# Fitting a nanobody to Dirigent protein 3

This site on Arabidopsis thaliana Dirigent protein 3 posed a mixed chemical problem. A serine-rich loop offered hydrogen bonds that water could also supply, while nearby methionines and aromatic rings offered oily surface to bury. A nanobody had to suit both.

Target sequence: GKNGEDFARTINRKHLGLGKKEKLTHLRVYWHDIVTGRNPSSIRIQGPVAKYSSSSYFGSITMIDNALTLDVPINSTVVGQAQGMYVGAAQKEIGLLMAMNLAFKTGKYNGSTITILGRNTVMSKVREMPVVGGSGMFRFARGYVEARTKLFDMKTGDATVESNCYILHY

Starting nanobody: QGQLVESGGGLVQPGGSLRLSCADAGDLFRLSSMAWYRQAPGKERELVARIFPFSQTYYADFVKGRFTISRDNAKSTLYLQMNSLKPEDTAMYYCARGFPYGVNYDYWGQGTRVTVSA

Structure prediction before any mutation:
């Protein structure tokens, strides 16, 4: 090749593992949105824009750093964090944009992430959101997450969401 | 801007009843999570009751059995029926509105005064 004069080169796909057979990995984690108390994991940073409809929450932004656990209880083994935001993205209905990384902290996926960017229809029993990529062992990943609320505490507003991730990767 | 307007407060004797109303002009009213809070002089604002989409409800321990939260989606109005009132229920009562299944409220009314005295 040239002596480094170009900023881009075509490389062999096998160099980054793309010659390997794709795997389908299923992960089940429990996502915990803690909205009140001394140490909330999610914080509203921008309220909705009242001009369009306060009931739709259009324009709202909530930052999250939510624990991911092996089982339903919040005090069960933590395997990672979901970090990012959810945004009120519809003017005349209820629809959130979910933009978050699931950052894994244990096991063989320690240090790896998957990235979710999708529409969350919070009023639905089952919600599906794309996995649009990943890092580490999930480099080049694609797939989807199927989310179901398992616990909702009407006193605190805390929610525990079962997240089944179906991930194609090398 | 707050579009929540409370009414129905007043002076009542112990054991009496009042019905508070909160008018809300929002076009997705039926999907909102709403609540009543109260604040007595010199005290922090405290939750009285919550209502969620599809009429699921939660009541603070001190009002359970005496108060009923409800909504009329056709009129976009939240209610608090208060029975068996006690002097300690004297407070300014506020309605609040939030995201579906949320408990952090972004919109608050101006309040309506409830006074319970002999």
């Amino acid at each position: 090749g040239k002596n480094g004069e170009d900023f881009a080169r075509t490389i062999n796909r096998k160099h980054l593992g793309l010659g390997k057979k794709e795997k389908l990995t299923h992960l089940r984690v429990y996502w915990h949105d803690i909205v009140t108390g001394r140490n909330p994991s999610s914080i509203r940073i921008q309220g909705p824009v009242a001009k369009y409809s306060s009931s739709s929450y259009f324009g709202s932004i909530t930052m999250i750093d939510n624990a991911l656990t092996l089982d339903v209880p919040i005090n069960s083994t933590v395997v990672g964090q979901a970090q990012g935001m959810y945004v009120g993205a519809a003017q005349k209905e209820i629809g959130l944009l979910m933009a978050m990384n699931l950052a894994f902290k244990t096991g063989k996926y320690n240090g790896s992430t998957i990235t979710i960017l999708g529409r969350n229809t919070v009023m639905s029993k089952v919600r599906e959101m794309p996995v649009v990529g990943g890092s580490g062992m999930f480099r080049f990943a694609r797939g989807y997450v199927e989310a179901r609320t398992k616990l909702f505490d009407m006193k605190t507003g805390d929610a525990t969401v079962e997240s089944n991730c179906y991930i194609l990767h090398y | 801007q707050g579009q929540l307007v409370e009414s129905g407060g007043g002076l009542v004797q112990p054991g009496g009843s009042l019905r508070l109303s909160c008018a809300d002009a929002g076009d997705l009213f039926r999907l909102s999570s709403m609540a009543w809070y109260r604040q007595a002089p010199g005290k922090e604002r405290e939750l009285v009751a919550r209502i969620f989409p599809f009429s699921q409800t939660y009541y603070a321990d001190f009002v359970k059995g005496r108060f009923t939260i409800s909504r009329d989606n056709a009129k976009s109005t939240l209610y608090l029926q208060m029975n068996s009132l006690k002097p300690e229920d004297t407070a300014m009562y506020y309605c609040a509105r939030g995201f579906p299944y949320g408990v952090n409220y972004d919109y608050w009314g101006q309040g309506t005064r409830v006074t319970v005295s002999a």

None of these binders was made or assayed; all structures and outcomes were computed. Each mutant was built from and compared with the best design so far, called the reference. Replacements are always in the binder, and numbering is sequential along each chain, not an antibody scheme.

## 1. L28I+V103T

L28I+V103T was predicted to make the binder more potent than the starting design. In CDR1, I28 kept target S55 and S56 and traded E93 for the more hydrophobic Y57 and I94. In CDR3, T103 preserved valine's shape and packing while adding a hydrogen bond to the target's T156 backbone. Either could have helped, and this mutant became the reference.

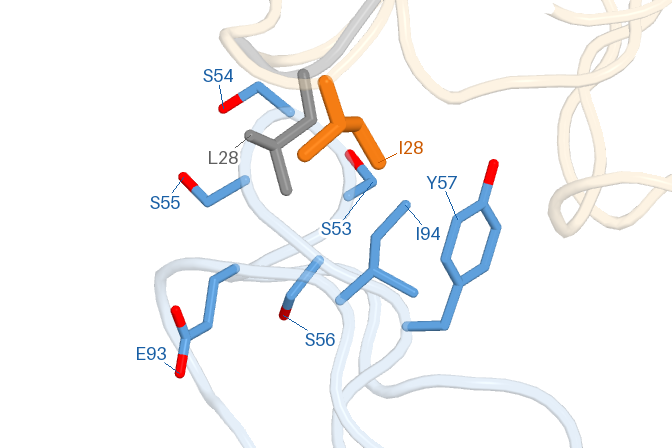
L28I near target S55, S56, Y57 and I94, with the old side chain gray, the new one orange and target residues blue. Each close-up shows one of several predicted models, with close polar atoms joined by dashes; the description keeps to bonds found in a majority of the models.

## 2. F99Q+Y101L

Predicted binding strength for F99Q+Y101L was far below the reference's. In CDR3, F99 had rested against target Y57 and L96, and Y101 against target M123 and F152. The mutant could not be placed reliably, perhaps because polar glutamine suited the first patch poorly.

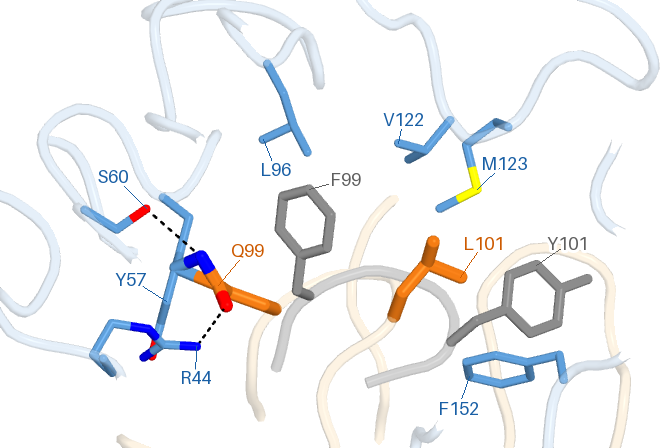
F99Q+Y101L with target Y57, L96, M123 and F152.

## 3. I28L+T103I

In brief, the prediction for I28L+T103I was much worse. No dependable binding arrangement emerged. Position 28 merely regained its original leucine, so suspicion fell on I103, which added bulk and lacked threonine's hydroxyl for bonding to the target's T156 backbone.

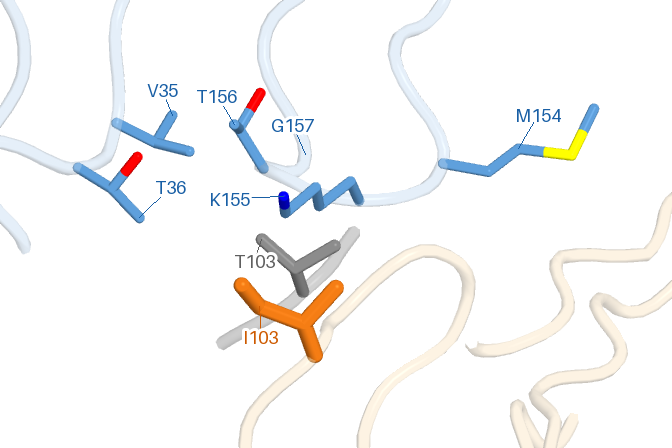
T103I with target V35, T156 and G157.

## 4. D27H

Weighed against the reference, D27H was judged equivalent in predicted binding. This CDR1 position kept its backbone hydrogen bond to target S54, which required no particular side chain. Histidine added another bond there and touched target S55, but packing on target I94 and M123 thinned elsewhere. D27 stayed.

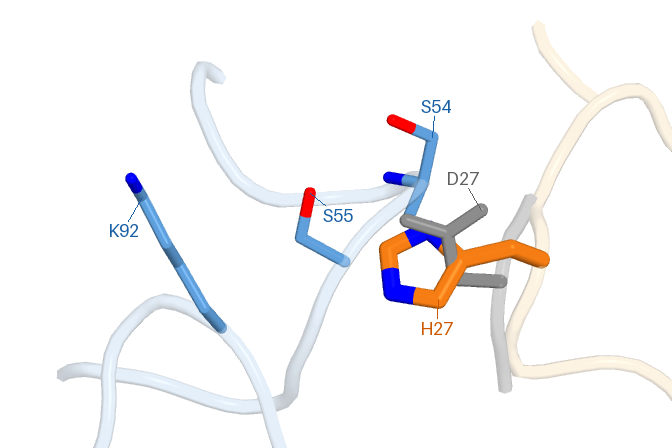
D27H beside target S54, S55 and K92.

## 5. G98K

Computationally, G98K bound far less favorably than the reference. The CDR3 glycine had hydrogen-bonded through its backbone to target Y57. With lysine, the binder's placement became uncertain, suggesting that a long side chain crowded or reshaped the loop.

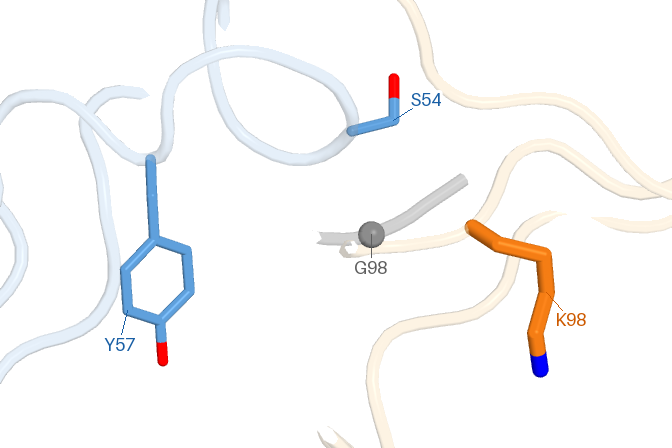
G98K with target S54 and Y57.

## 6. F54M+T57F

F54M+T57F in CDR2 had a neutral influence on modelled binding. Methionine lost the ring's contact with target M123, while binder position 57 still only grazed target M154. New contacts with target S54 and S60 may have compensated. Neither replacement was kept.

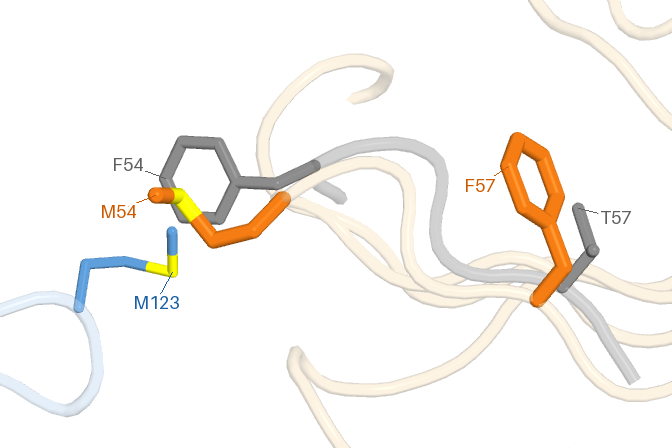
F54M+T57F with target M123.

## 7. Q56D+Y101Q

Q56D+Y101Q was expected to leave the binder about as potent as the reference. In CDR2, D56 still lay against target M154, whereas Q101 lost target M123 and only brushed F152. The ring at binder position 101 thus looked dispensable, pointing to F99Q as the likelier problem in mutant 2. The reference stood.

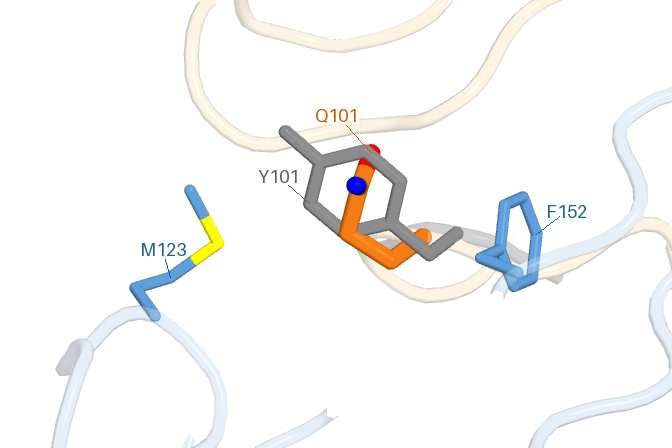
Y101Q with target M123 and F152.

## 8. D27Y+Y107I

Computed binding for D27Y+Y107I seemed far weaker than for the reference, with no trustworthy complex. In CDR3, Y107 had contacted target P48, S53 and Y57 and hydrogen-bonded to the S56 backbone. Isoleucine lacked both ring and hydroxyl, a plausible cause, although the bulky Y27 could also have interfered.

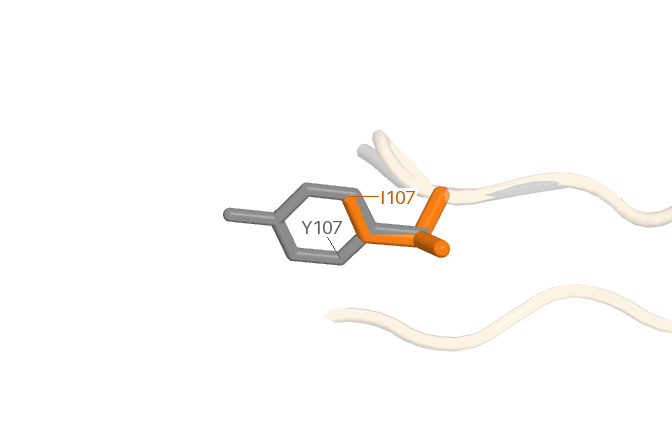
Y107I, with the old binder laid onto the new pose and no target residue near enough to draw.

## 9. I28L+T103A

In a word, the forecast for I28L+T103A was worse. L28 retained isoleucine's packing partners, but A103 lost the hydrogen bond to target T156 and scarcely reached its surroundings. Alanine was probably too small, though contacts elsewhere also shifted. It still cost less than isoleucine had alongside the same L28.

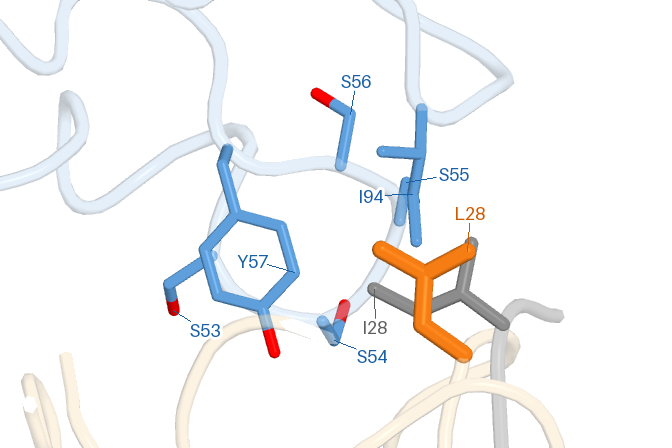
I28L near target S54, S55, S56, Y57 and I94.

## 10. F52D

Set against the reference, F52D had roughly equivalent computed binding. The CDR2 phenylalanine had covered target F152 and M154, while aspartate reached only M154. Fresh contacts between binder I28 and target S54 and E93 may have offset the loss. F52 remained.

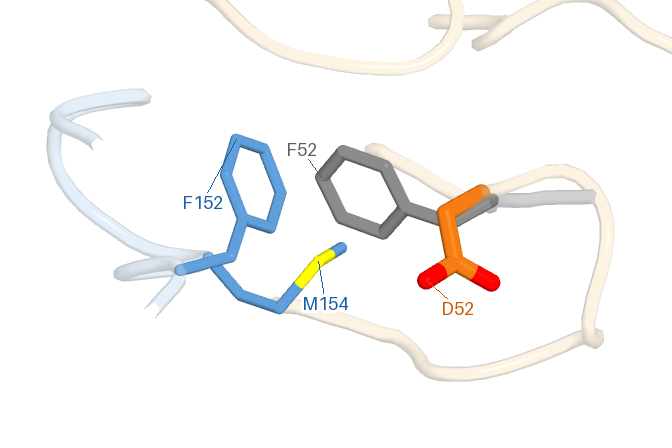
F52D with target F152 and M154.

## 11. G98I

In the calculations, G98I bound very unfavorably compared with the reference. No convincing fit was found once isoleucine displaced the glycine bonded to target Y57. Charged and oily side chains had now fared alike, implying a need for glycine's small size or backbone freedom.

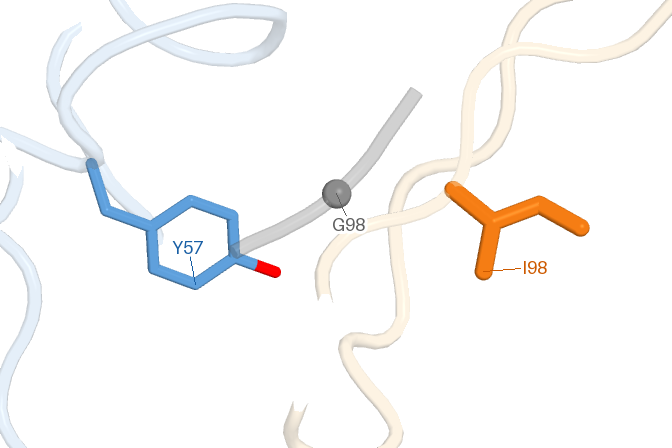
G98I with target Y57.

## 12. F52Q

F52Q in CDR2 disfavored predicted binding. Glutamine kept target M154 and lost F152, just as the tolerated aspartate had, so the contacts did not explain the difference.

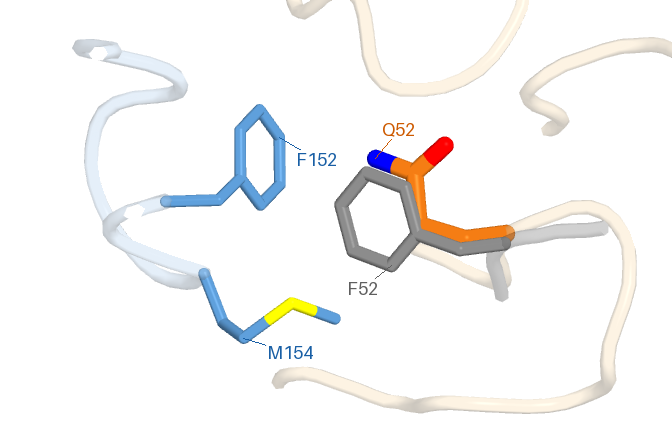
F52Q with target F152 and M154.

## 13. R50G+T103Q

R50G+T103Q was predicted to render the binder far less potent than the reference. R50 in CDR2 and T103 had hydrogen-bonded to the target backbone at K155 and T156, respectively. The mutant's position was unresolved, possibly because its hold on that loop loosened, but neither replacement could be singled out.

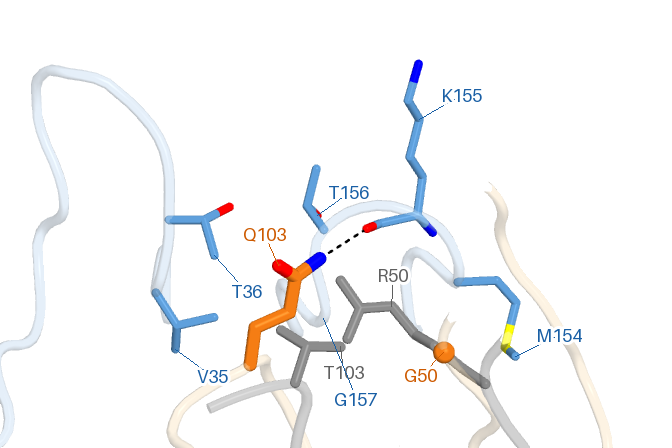
R50G+T103Q with target M154, K155, T156 and G157.

## 14. L31D

Modelled binding strength for L31D came out above the reference's. The CDR1 leucine had touched target I94 and M123, while aspartate kept only M123, and binder Y101 lost its own contact with that methionine. These losses offered no explanation for the gain. The mutant became the new reference.

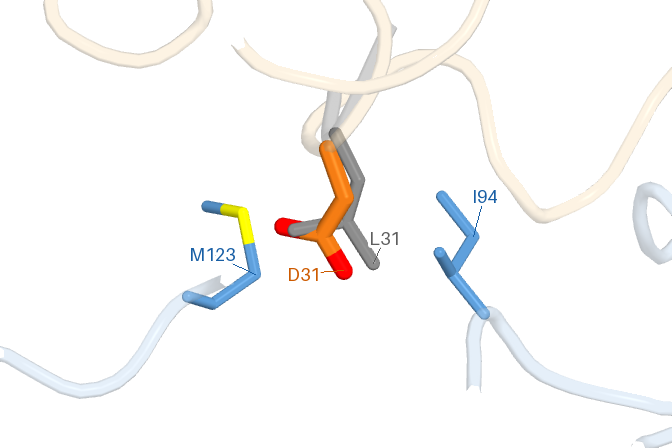
L31D with target I94 and M123.

## 15. D31F+F99L

Summed up briefly, the prediction for D31F+F99L was slightly better. F31 leaned on target I94 instead of M123, a reasonable hydrophobic pairing, and L99 preserved the packing against target Y57 and L96. Binder Y107 lost its hydrogen bond to target S56. The replacements' effects could not be separated, and both were kept.

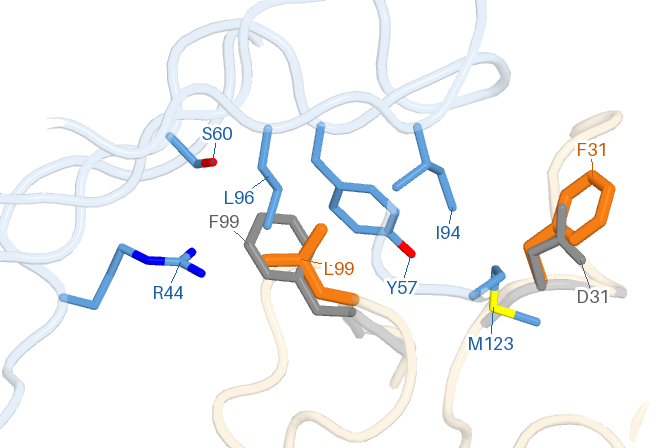
D31F+F99L with target Y57, I94, L96 and M123.

## What the target wants

The best design carried L28I+L31F+F99L+V103T. Its predicted binding was far better than the starting nanobody's, with moderate confidence in the modelled interface.

Final sequence: QGQLVESGGGLVQPGGSLRLSCADAGDIFRFSSMAWYRQAPGKERELVARIFPFSQTYYADFVKGRFTISRDNAKSTLYLQMNSLKPEDTAMYYCARGLPYGTNYDYWGQGTRVTVSA

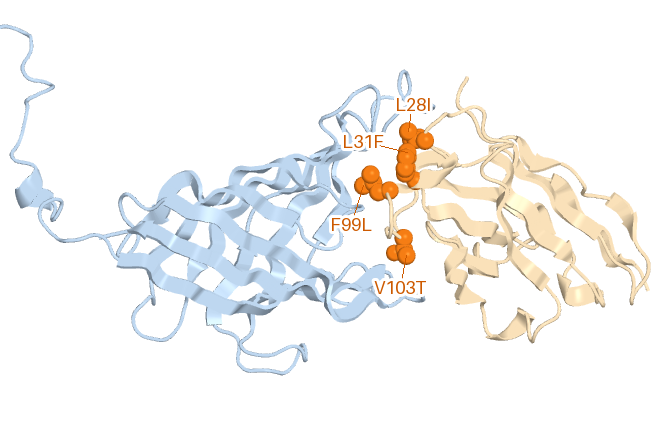
The final complex, with the target pale blue, the binder pale orange and side chains differing from the start as orange spheres.

The predictions favored an interface built around CDR3: glycine at 98, leucine or phenylalanine at 99 against target Y57 and L96, and a compact hydrogen-bonding threonine at 103. They also supported keeping binder R50 and Y107, though these were changed only in paired replacements. Binder D106 formed a salt bridge with target R44 but was never varied.

In CDR1, the favored design placed isoleucine at 28 and phenylalanine at 31 against target I94, although aspartate also served at 31. Binder positions 27, 54, 56, 57 and 101 each tolerated a change, while 52 accepted aspartate but suffered with glutamine. Above all, the predictions argued against bulky side chains at 98 and, less directly, against a polar residue at 99, a larger or smaller one at 103, and losing the tyrosine at 107.